The binder covers a broad surface of a bacterial protein, the rRNA small subunit methyltransferase F RNA-binding PUA-like domain-containing protein, shown here as what may be a single domain. That surface mixes helices, strands and loops, with hydrophobic patches set among basic side chains. The binder is a 68-residue minibinder with three helices.

Target sequence: MNEIEIFLSSLEERFGIQRECFHKYHLFSRSNDIWCVTKEASDVEFKHVIRRGIRIARVFPHSVRPTTNAIQIFGHLVSKNSLELDEKATRLFLAGKTVDVKPLAGITDGFVVAFYKHYALGVGLLKGSKLKSQVPRSRRVLDSKEIVNHRIEN

Starting binder: NLEEEVKEYIIKMFLNDVYRDVKKKTKDKKYLKKVKKYLDEVYEELVKLEDSEEINLRLIEEGVFEKN

The predicted pose of the binder on its target:
């Protein structure tokens, strides 16, 4: 089974994301990453390609893991192992902190997708009633009281 | 409004990832400055959209860069 099939199987098994949802895109492997591009862009011959598509997974020797971008863009397709966070928990989660959650029927320990309303925030590691944010350090909000969106950073 | 702030955050962090990946692949500082300016403009466009599927499609499309 190639790495793309492993990745799609893992998304389906853990998060209920159906494989058919990706048929409108072109998925390809490059340098231990899996990339996603629109079919229109995949048909274009670029002379000096610096970047083609978005990275949706990283490939490791024994696993294929979705990127935060993949979770945020395709999060609306998640049908299991997800949690709704209130306002306070959302701010803490985006700050990279562990939040307390209520026991949830049908949700199992492990990686879960955290939501605020219709937006997938990212992945957390659930153990019992504790959800440890897996928001990477480069994406963490430094001030949990303010989520400020200004210029693209250097 | 936290919901709007989260939307803006998601778009911003995605575009930061795009910029970071381009920055890894080239040392051309003039080109990088143009890319950053362009991505700032894309950000301003996308935060005005209400349809998350339209936003997601645009984000996927903004992942293609070539140096002319």
């Amino acid at each position: 089974m190639n790495e793309i099939e492993i990745f799609l199987s893992s998304l389906e098994e853990r998060f209920g994301i159906q494989r058919e949802c990706f048929h409108k895109y072109h998925l390809f492997s490059r340098s231990n990453d899996i990339w996603c591009v629109t079919k229109e862009a995949s048909d274009v011959e670029f002379k000096h390609v610096i970047r083609r598509g978005i990275r949706i997974a990283r490939v490791f020797p024994h696993s294929v893991r979705p990127t935060t971008n993949a979770i945020q863009i395709f999060g609306h397709l998640v049908s299991k192992n997800s949690l709704e966070l209130d306002e306070k928990a959302t701010r803490l989660f985006l700050a990279g902190k562990t939040v307390d959650v209520k026991p949830l029927a049908g949700i199992t320990d492990g990686f879960v997708v955290a939501f605020y309303k219709h937006y997938a925030l990212g992945v957390g590691l659930l153990k019992g009633s504790k959800l440890k944010s897996q928001v990477p350090r480069s994406r963490r909000v430094l001030d949990s009281k303010e989520i400020v969106n200004h210029r693209i950073e250097n | 409004n936290l919901e709007e702030e989260v939307k803006e955050y998601i778009i911003k962090m995605f575009l930061n990832d795009v910029y970071r990946d381009v920055k890894k692949k080239t040392k051309d500082k003039k080109y990088l400055k143009k890319v950053k300016k362009y991505l700032d403009e894309v950000y301003e466009e996308l935060v005005k959209l209400e349809d998350s599927e339209e936003i997601n499609l645009r984000l996927i499309e903004e992942g293609v860069f070539e140096k002319n």

Every structure here, and every effect on binding, is predicted by computation rather than measured. Each candidate makes one or more swaps in the baseline, the best binder so far, and is compared with it.

What happens with p.Val6Ser in helix 1 and p.Leu39Val in helix 2?

Prediction: The pair is expected to hurt. Val6 rests against the target's Tyr119 and Leu121, while serine reaches only Tyr119. Position 39 loses its faint contact with target Ile152. A small polar side chain may suit the hydrophobic patch poorly, though either swap could be responsible.

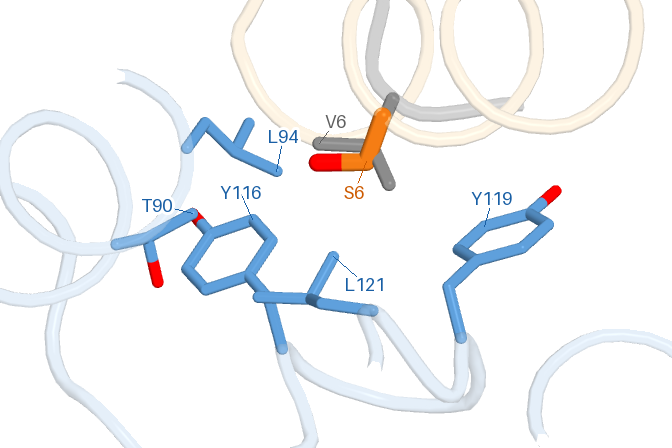
The site of p.Val6Ser, with the old side chain gray, the new one orange, and target residues including Tyr119 and Leu121 blue. Only one of the repeated predictions is pictured each time, with dashes for its possible hydrogen bonds; only those that persist from model to model count as bonds in the text.

How does the baseline respond to p.Glu5Leu in helix 1 and p.Glu61Gln in helix 3?

Prediction: The candidate is predicted to be neutral and is not kept. Position 5 trades a salt bridge with the target's Arg91 for hydrophobic contact with Val148, perhaps an even exchange. Either residue at 61 only grazes target Thr38.

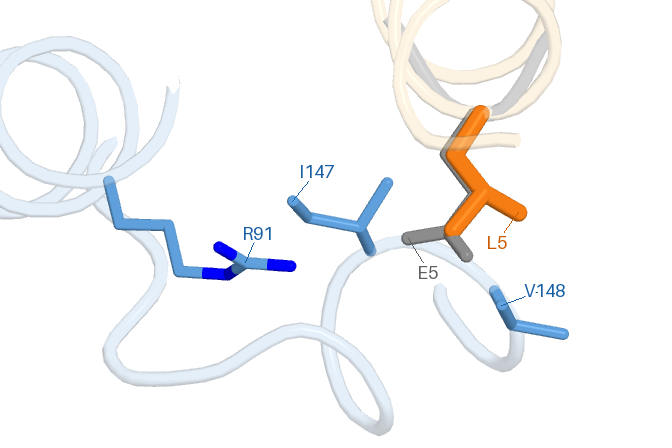
p.Glu5Leu beside target Arg91, Ile147 and Val148.

What comes of p.Glu5His, p.Leu15Phe, p.Asp17Ser and p.Val18Ile, all in helix 1?

Prediction: Binding is expected to stay about the same, so the baseline stands. His5 and Phe15 have no lasting target contact, and Ile18 lies against target Arg51 as valine does. Ser17 gives up aspartate's hydrogen bond to the target's Asn69 and salt bridge to Arg139, suggesting that these polar links are dispensable here.

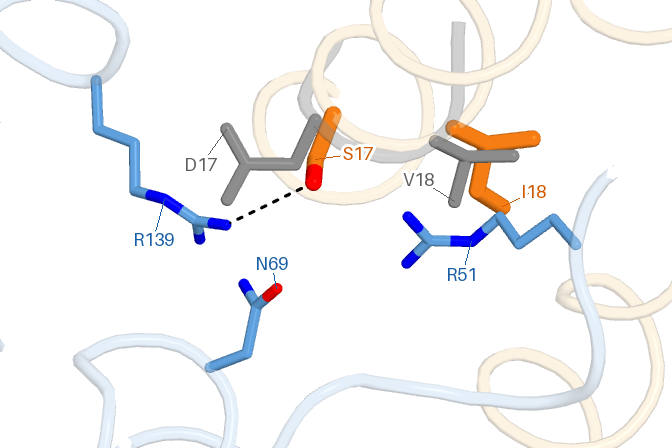
p.Asp17Ser and p.Val18Ile with target Arg51, Asn69 and Arg139.

And if p.Tyr9Phe and p.Asp17Leu in helix 1 accompany p.Ile60Val and p.Gly63Asp in helix 3?

Prediction: This candidate underperforms in silico. Of tyrosine's target partners, Phe9 keeps Leu94 but loses Val141, Ile147 and the backbone of Arg139. Leu17 cannot make aspartate's polar links, and the shorter Val60 no longer reaches target Val37. Asp63 meets the target's Arg52 and Gly53 but lacks glycine's backbone hydrogen bond to Arg51. The losses may add up, and none can be singled out.

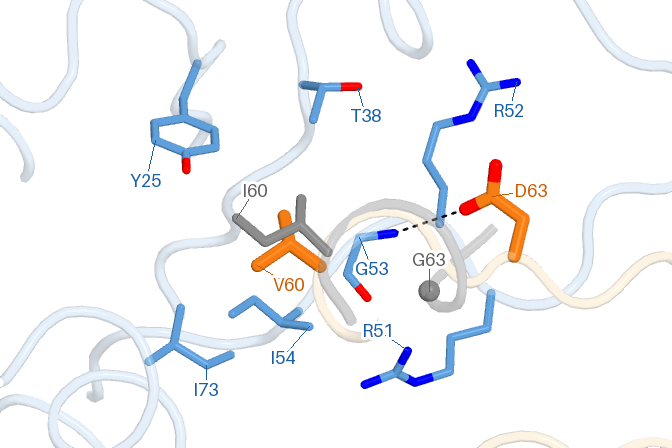
p.Ile60Val and p.Gly63Asp near target Tyr25, Arg51, Gly53 and Ile73.

What do p.Phe14Ile in helix 1 and p.Glu66Ile in the tail do together?

Prediction: They are predicted to stabilize the complex, and both enter the baseline. Phe14 touches the target's Ile54, Asn69 and Ile73, whereas isoleucine touches only Ile73. Ile66 stays against target Phe46 but drops glutamate's hydrogen bond to the Lys47 backbone. A hydrophobic neighbor may suit Phe46, but the contacts offer no clear explanation.

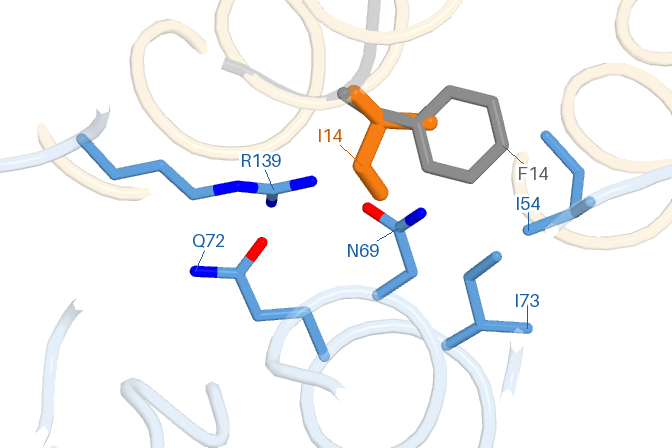
p.Phe14Ile among target Ile54, Asn69 and Ile73.

How do p.Glu3Lys and p.Asp21Ile fare in helix 1?

Prediction: No real change in binding is expected, and neither is kept. Lys3 still lies on the target's Lys117 and Tyr119, without glutamate's hydrogen bond to His118. Ile21 forfeits salt bridges to target Arg51 and Arg55 but packs against Trp35 as well as Arg51, which may compensate.

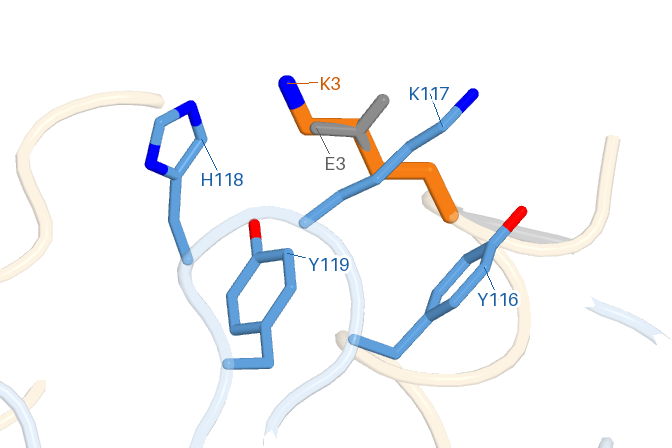
p.Glu3Lys beside target Lys117, His118 and Tyr119.

What follows from p.Glu5Arg, p.Ile14His and p.Asp21Trp in helix 1, with p.Gly63Gln in helix 3?

Prediction: The set performs on a par with the baseline in silico and is left behind. Arg5 and Trp21 lose the acids' salt bridges but reach the target's Val148 and Trp35, respectively. His14 adds a hydrogen bond to target Gln72, and Gln63 settles against Gly53 and Ile54. Gains and losses may cancel.

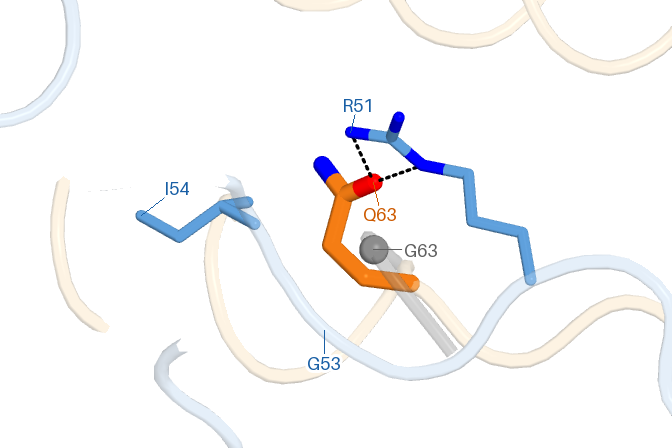
p.Gly63Gln with target Arg51, Gly53 and Ile54.

What does p.Val64Phe do in helix 3?

Prediction: It is predicted to be neutral, so valine stays. Valine touches the target's Arg52, and the ring extends to Val44, Phe46 and Val49 too. Meanwhile binder Val22 loses contact with target Arg51. A wider hydrophobic footprint does not guarantee tighter predicted binding.

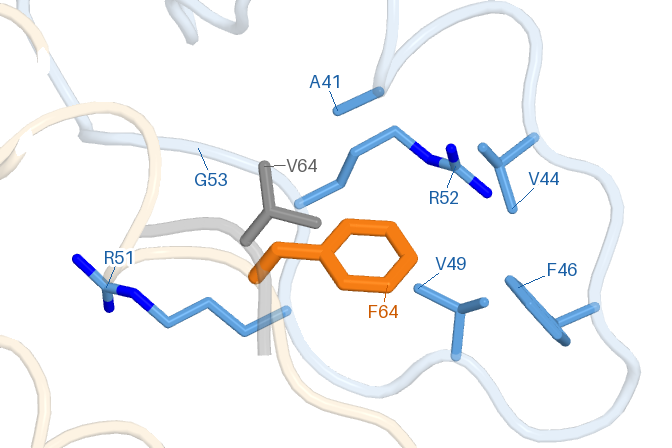
p.Val64Phe among target Val44, Phe46, Val49 and Arg52.

What about p.Gly63Ala, one position earlier?

Prediction: This candidate is predicted to bind more tightly and becomes the baseline. Alanine preserves glycine's backbone hydrogen bonds to the target's Arg51 and Gly53 and adds packing against Gly53 and Ile54. Glutamine reaches the same residues without a net gain in its mixed candidate, so the benefit may lie in filling the space with little bulk. Alanine also favors a helix more than glycine does.

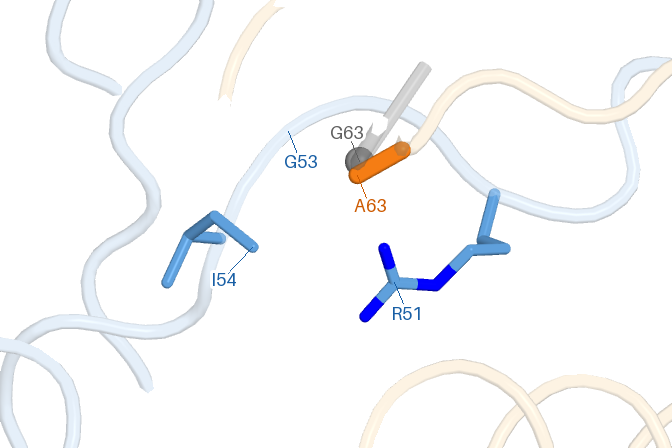
p.Gly63Ala against target Arg51, Gly53 and Ile54.

What is the effect of p.Met13Gly and p.Arg20Lys in helix 1, plus p.Glu53Leu and p.Val64Asp in helix 3?

Prediction: The combination is expected to help, and all four are carried forward. Gly13 gives up most of methionine's contact with target Arg139, while Lys20 and Leu53 merely brush the target. Asp64 keeps valine's contact with the target's Arg52 and adds a salt bridge to Arg51 and a hydrogen bond to the Gly53 backbone. An acid suits this basic loop, but the binder also shifts on the target, so the credit cannot be assigned. In the new position, binder Glu54, Arg58 and Glu61 all engage the target, and Phe65 occupies a hydrophobic patch.

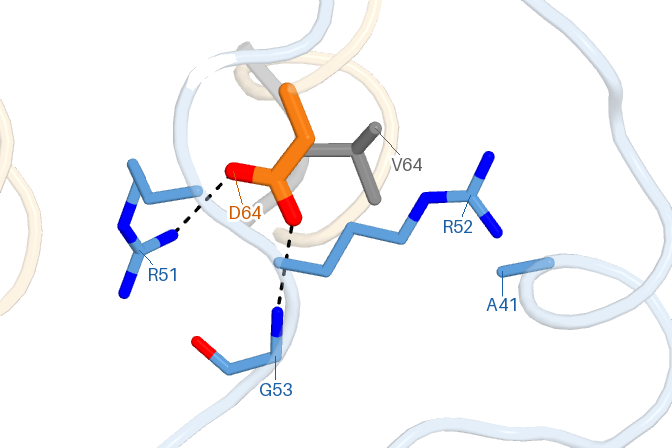
p.Val64Asp with target Arg51, Arg52 and Gly53.

How do p.Val18Gln and p.Asp21Gln in helix 1 combine with p.Asp64Met and p.Phe65Ala in helix 3?

Prediction: They are predicted to destabilize the complex greatly. Gln18 gains a hydrogen bond to the backbone of target Arg51, but positions 21 and 64 both lose their salt bridges to that arginine. Ala65 abandons the ring's packing on the target's Ala41, Val44, Phe46, Val49 and Arg52. The binder moves again, with Met64 landing near target Tyr25 and Val37. Losing charge pairing and hydrophobic cover together is a plausible cause.

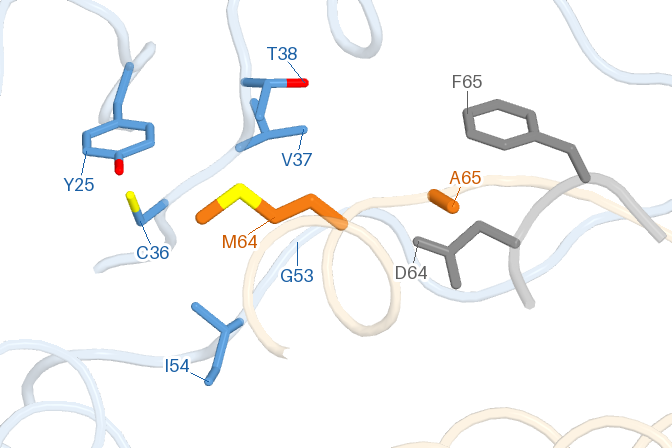
p.Asp64Met and p.Phe65Ala, with the old binder overlaid on the new pose, near target Tyr25, Val37 and Ile54.

What happens when p.Lys7Ile in helix 1 joins p.Ile60Tyr in helix 3?

Prediction: The pair is predicted to be strongly deleterious. Position 7 lies on target Tyr119 before and after, and position 60 still only skims Ile54, so the direct contacts do not explain the result. Elsewhere, binder Ile10 leaves target Tyr119 and binder Glu54 loses its hydrogen bond to target Tyr25, hinting at an indirect disturbance.

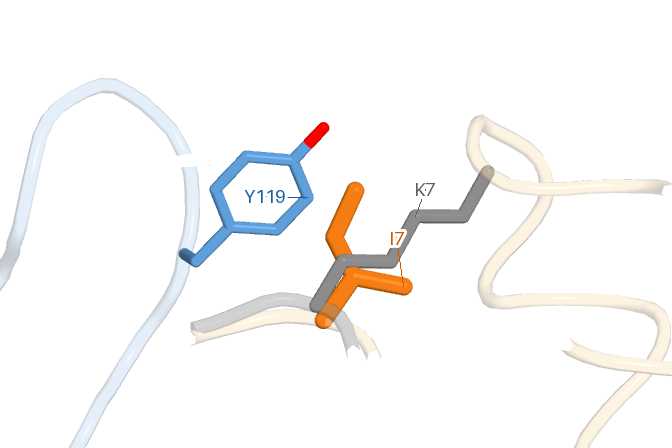
p.Lys7Ile next to target Tyr119.

How does p.Tyr9Leu fare in helix 1?

Prediction: Binding is expected to be essentially unchanged, and tyrosine remains. Leucine keeps the target's Leu94 but loses Val141, Ile147 and the hydrogen bond to the Arg139 backbone. A smaller hydrophobic side chain apparently suffices here.

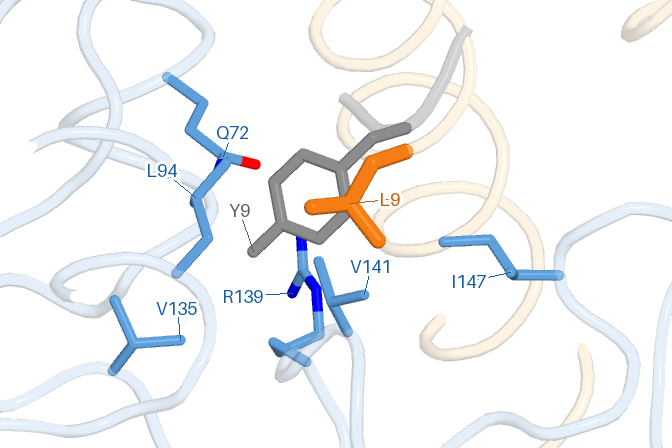
p.Tyr9Leu with target Leu94, Arg139, Val141 and Ile147.

What results from p.Glu5Trp, p.Gly13Gln, p.Lys36Val and p.Phe65Tyr, spread over all three helices?

Prediction: This candidate is predicted to bind far more weakly. Trp5 exchanges the salt bridge to target Arg91 for the patch of Leu94, Val141 and Ile147, possibly crowding binder Tyr9, which loses Ile147. Gln13 packs against target Arg139, while Val36 largely lets go of Ile152 and Glu153. Tyr65 stays in its patch but loses the target's Val44 and Arg52. No single culprit is isolated.

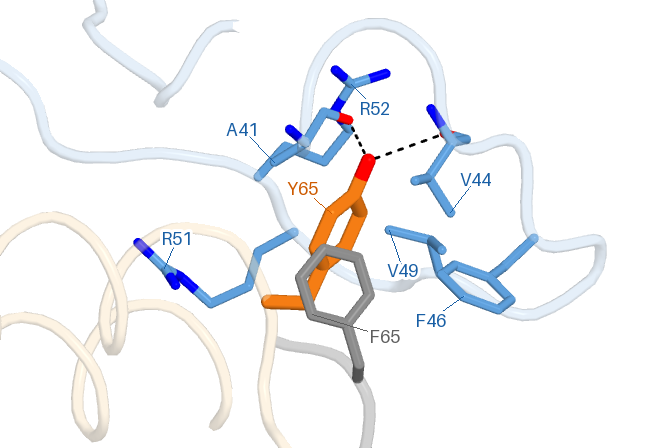
p.Phe65Tyr, with the old binder overlaid on the new pose, near target Ala41, Val44, Phe46 and Val49.

What do p.Glu54Ile and p.Arg58Leu bring to helix 3?

Prediction: They are expected to hurt badly. Glu54 forms a salt bridge with the target's Lys24, hydrogen bonds with Tyr25 and His76, and packs on Phe74. Isoleucine replaces all this with contact to target Ile73. Position 58 moves from the target's Thr38 and Ala41 to Tyr25, and binder Glu61 loses its hydrogen bond to the Thr38 backbone. Hydrophobic side chains probably cannot stand in for this polar network.

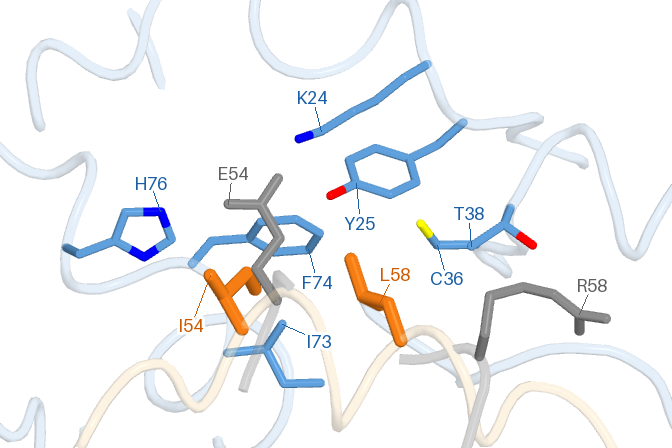
p.Glu54Ile and p.Arg58Leu near target Lys24, Tyr25, Thr38 and His76.

And p.Lys23Arg in helix 1, p.Glu61Gln and p.Phe65Tyr in helix 3, and p.Lys67Phe in the tail?

Prediction: Together they underperform in silico. Arg23 loses lysine's salt bridge to target Glu153, and Phe67 loses lysine's contact with Phe46. Gln61 still hydrogen bonds to target Thr38, but its packing moves to Val37, Gly53 and Ile54. Tyr65 gains a bond to the backbone of target Ala41 while leaving Val49 and Arg52. The lost lysine contacts may matter, though the swaps cannot be separated.

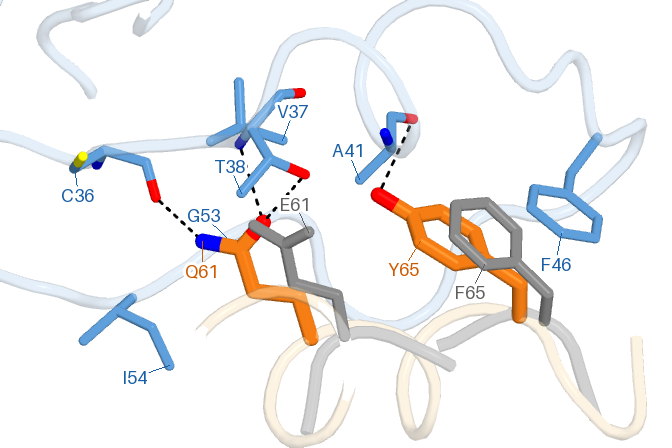
p.Glu61Gln and p.Phe65Tyr with target Val37, Thr38, Ala41 and Phe46.

What if p.Tyr9Phe in helix 1 is paired with p.Phe65Tyr in helix 3?

Prediction: The pair is predicted to be neutral and is not adopted. Phe9 loses the hydrogen bond to the target's Arg139 backbone but retains Leu94, Val141 and Ile147. Tyr65 bonds to the backbone of target Ala41 and still covers Val44, Phe46 and Val49. Either ring seems acceptable at both sites, suggesting that neither swap alone explains the earlier setbacks.

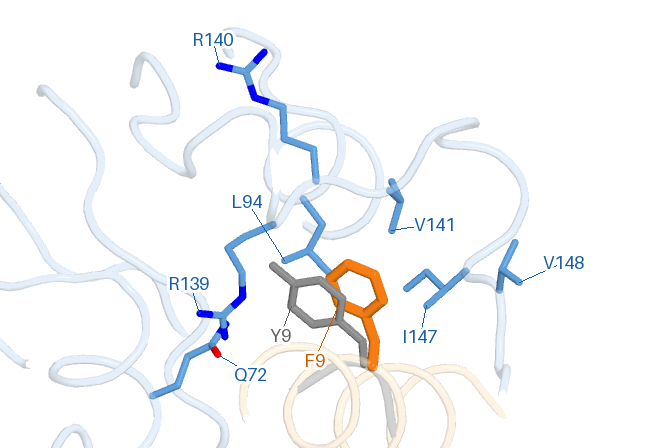
p.Tyr9Phe among target Leu94, Arg139, Val141 and Ile147.

How does the baseline take p.Leu57Val in helix 3?

Prediction: The swap is expected to make little difference, so leucine stays. Leu57 lies against the target's Tyr25 and Ile73, whereas valine only brushes Lys24 and Tyr25. Binder Glu54 also loses its salt bridge to target Lys24, so neither that bridge nor leucine's reach appears essential.

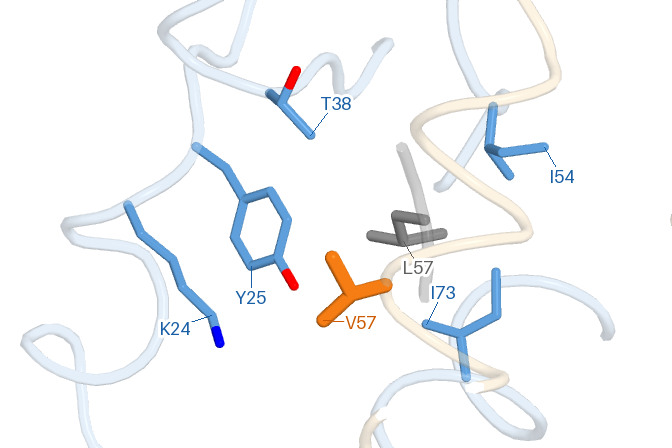
p.Leu57Val near target Lys24, Tyr25 and Ile73.

What comes of p.Ile14Leu and p.Lys25Leu in helix 1, with p.Leu53Asn and p.Arg58Met in helix 3?

Prediction: They are predicted to destabilize the complex markedly. Leu14 adds the target's Ile54 and Asn69 to its contact with Ile73. Leu25 removes a like-charge pairing with target Arg30 and moves from Ile50 to Arg51, while Asn53 remains marginal. Met58 loses arginine's hold on the target's Thr38 and Ala41. Both candidates lacking Arg58 fare badly, which points toward that residue without isolating it.

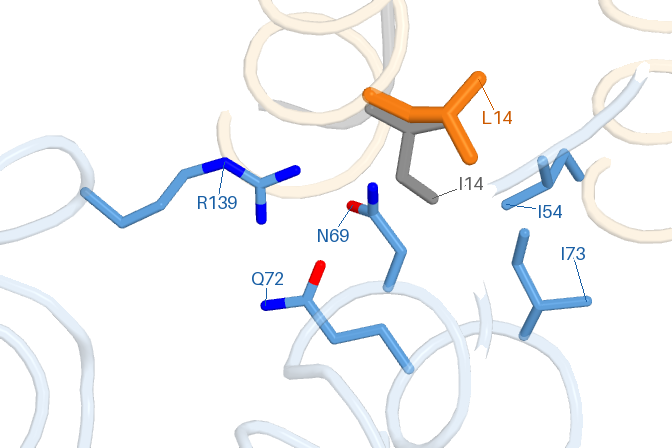
p.Ile14Leu among target Ile54, Asn69 and Ile73.

The best design overall carries p.Met13Gly, p.Phe14Ile, p.Arg20Lys, p.Glu53Leu, p.Gly63Ala, p.Val64Asp and p.Glu66Ile. It far outperforms the starting binder in silico, and its interface is modelled with confidence.

Final binder: NLEEEVKEYIIKGILNDVYKDVKKKTKDKKYLKKVKKYLDEVYEELVKLEDSLEINLRLIEEADFIKN

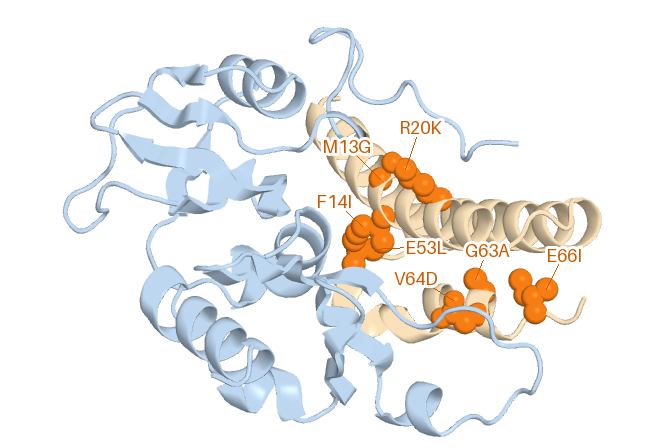
The whole final complex, with the target pale blue, the binder pale orange, and side chains that differ from the start as orange spheres.

The predictions favor a helix 3 that combines polar and hydrophobic anchors. Binder Glu54 faces the target's Tyr25 and His76, and binder Arg58 and Glu61 meet its Thr38 and Ala41. Position 63 favors alanine over glycine, the only gain traced to a single swap. An acid at 64 complements target Arg51, and an aromatic ring at 65 covers the target's Val44, Phe46 and Val49.

Along helix 1, the favored designs place hydrophobic side chains at 6, 9, 10 and 14, against the target's Tyr119, Leu94 and Ile73. Position 9 accepts tyrosine, phenylalanine or leucine, and the salt bridges from 5, 17 and 21 appear replaceable. Lysines at binder positions 23 and 36 engage the target's tail around Ile152 and Glu153.

The predictions disfavor making 54 and 58 hydrophobic, removing the acids at 21 and 64 together with the ring at 65, and pairing isoleucine at 7 with tyrosine at 60. Serine at 6 and tryptophan at 5 are also suspect. All these warnings come from combined swaps, so they apply more firmly to the combinations than to any one residue.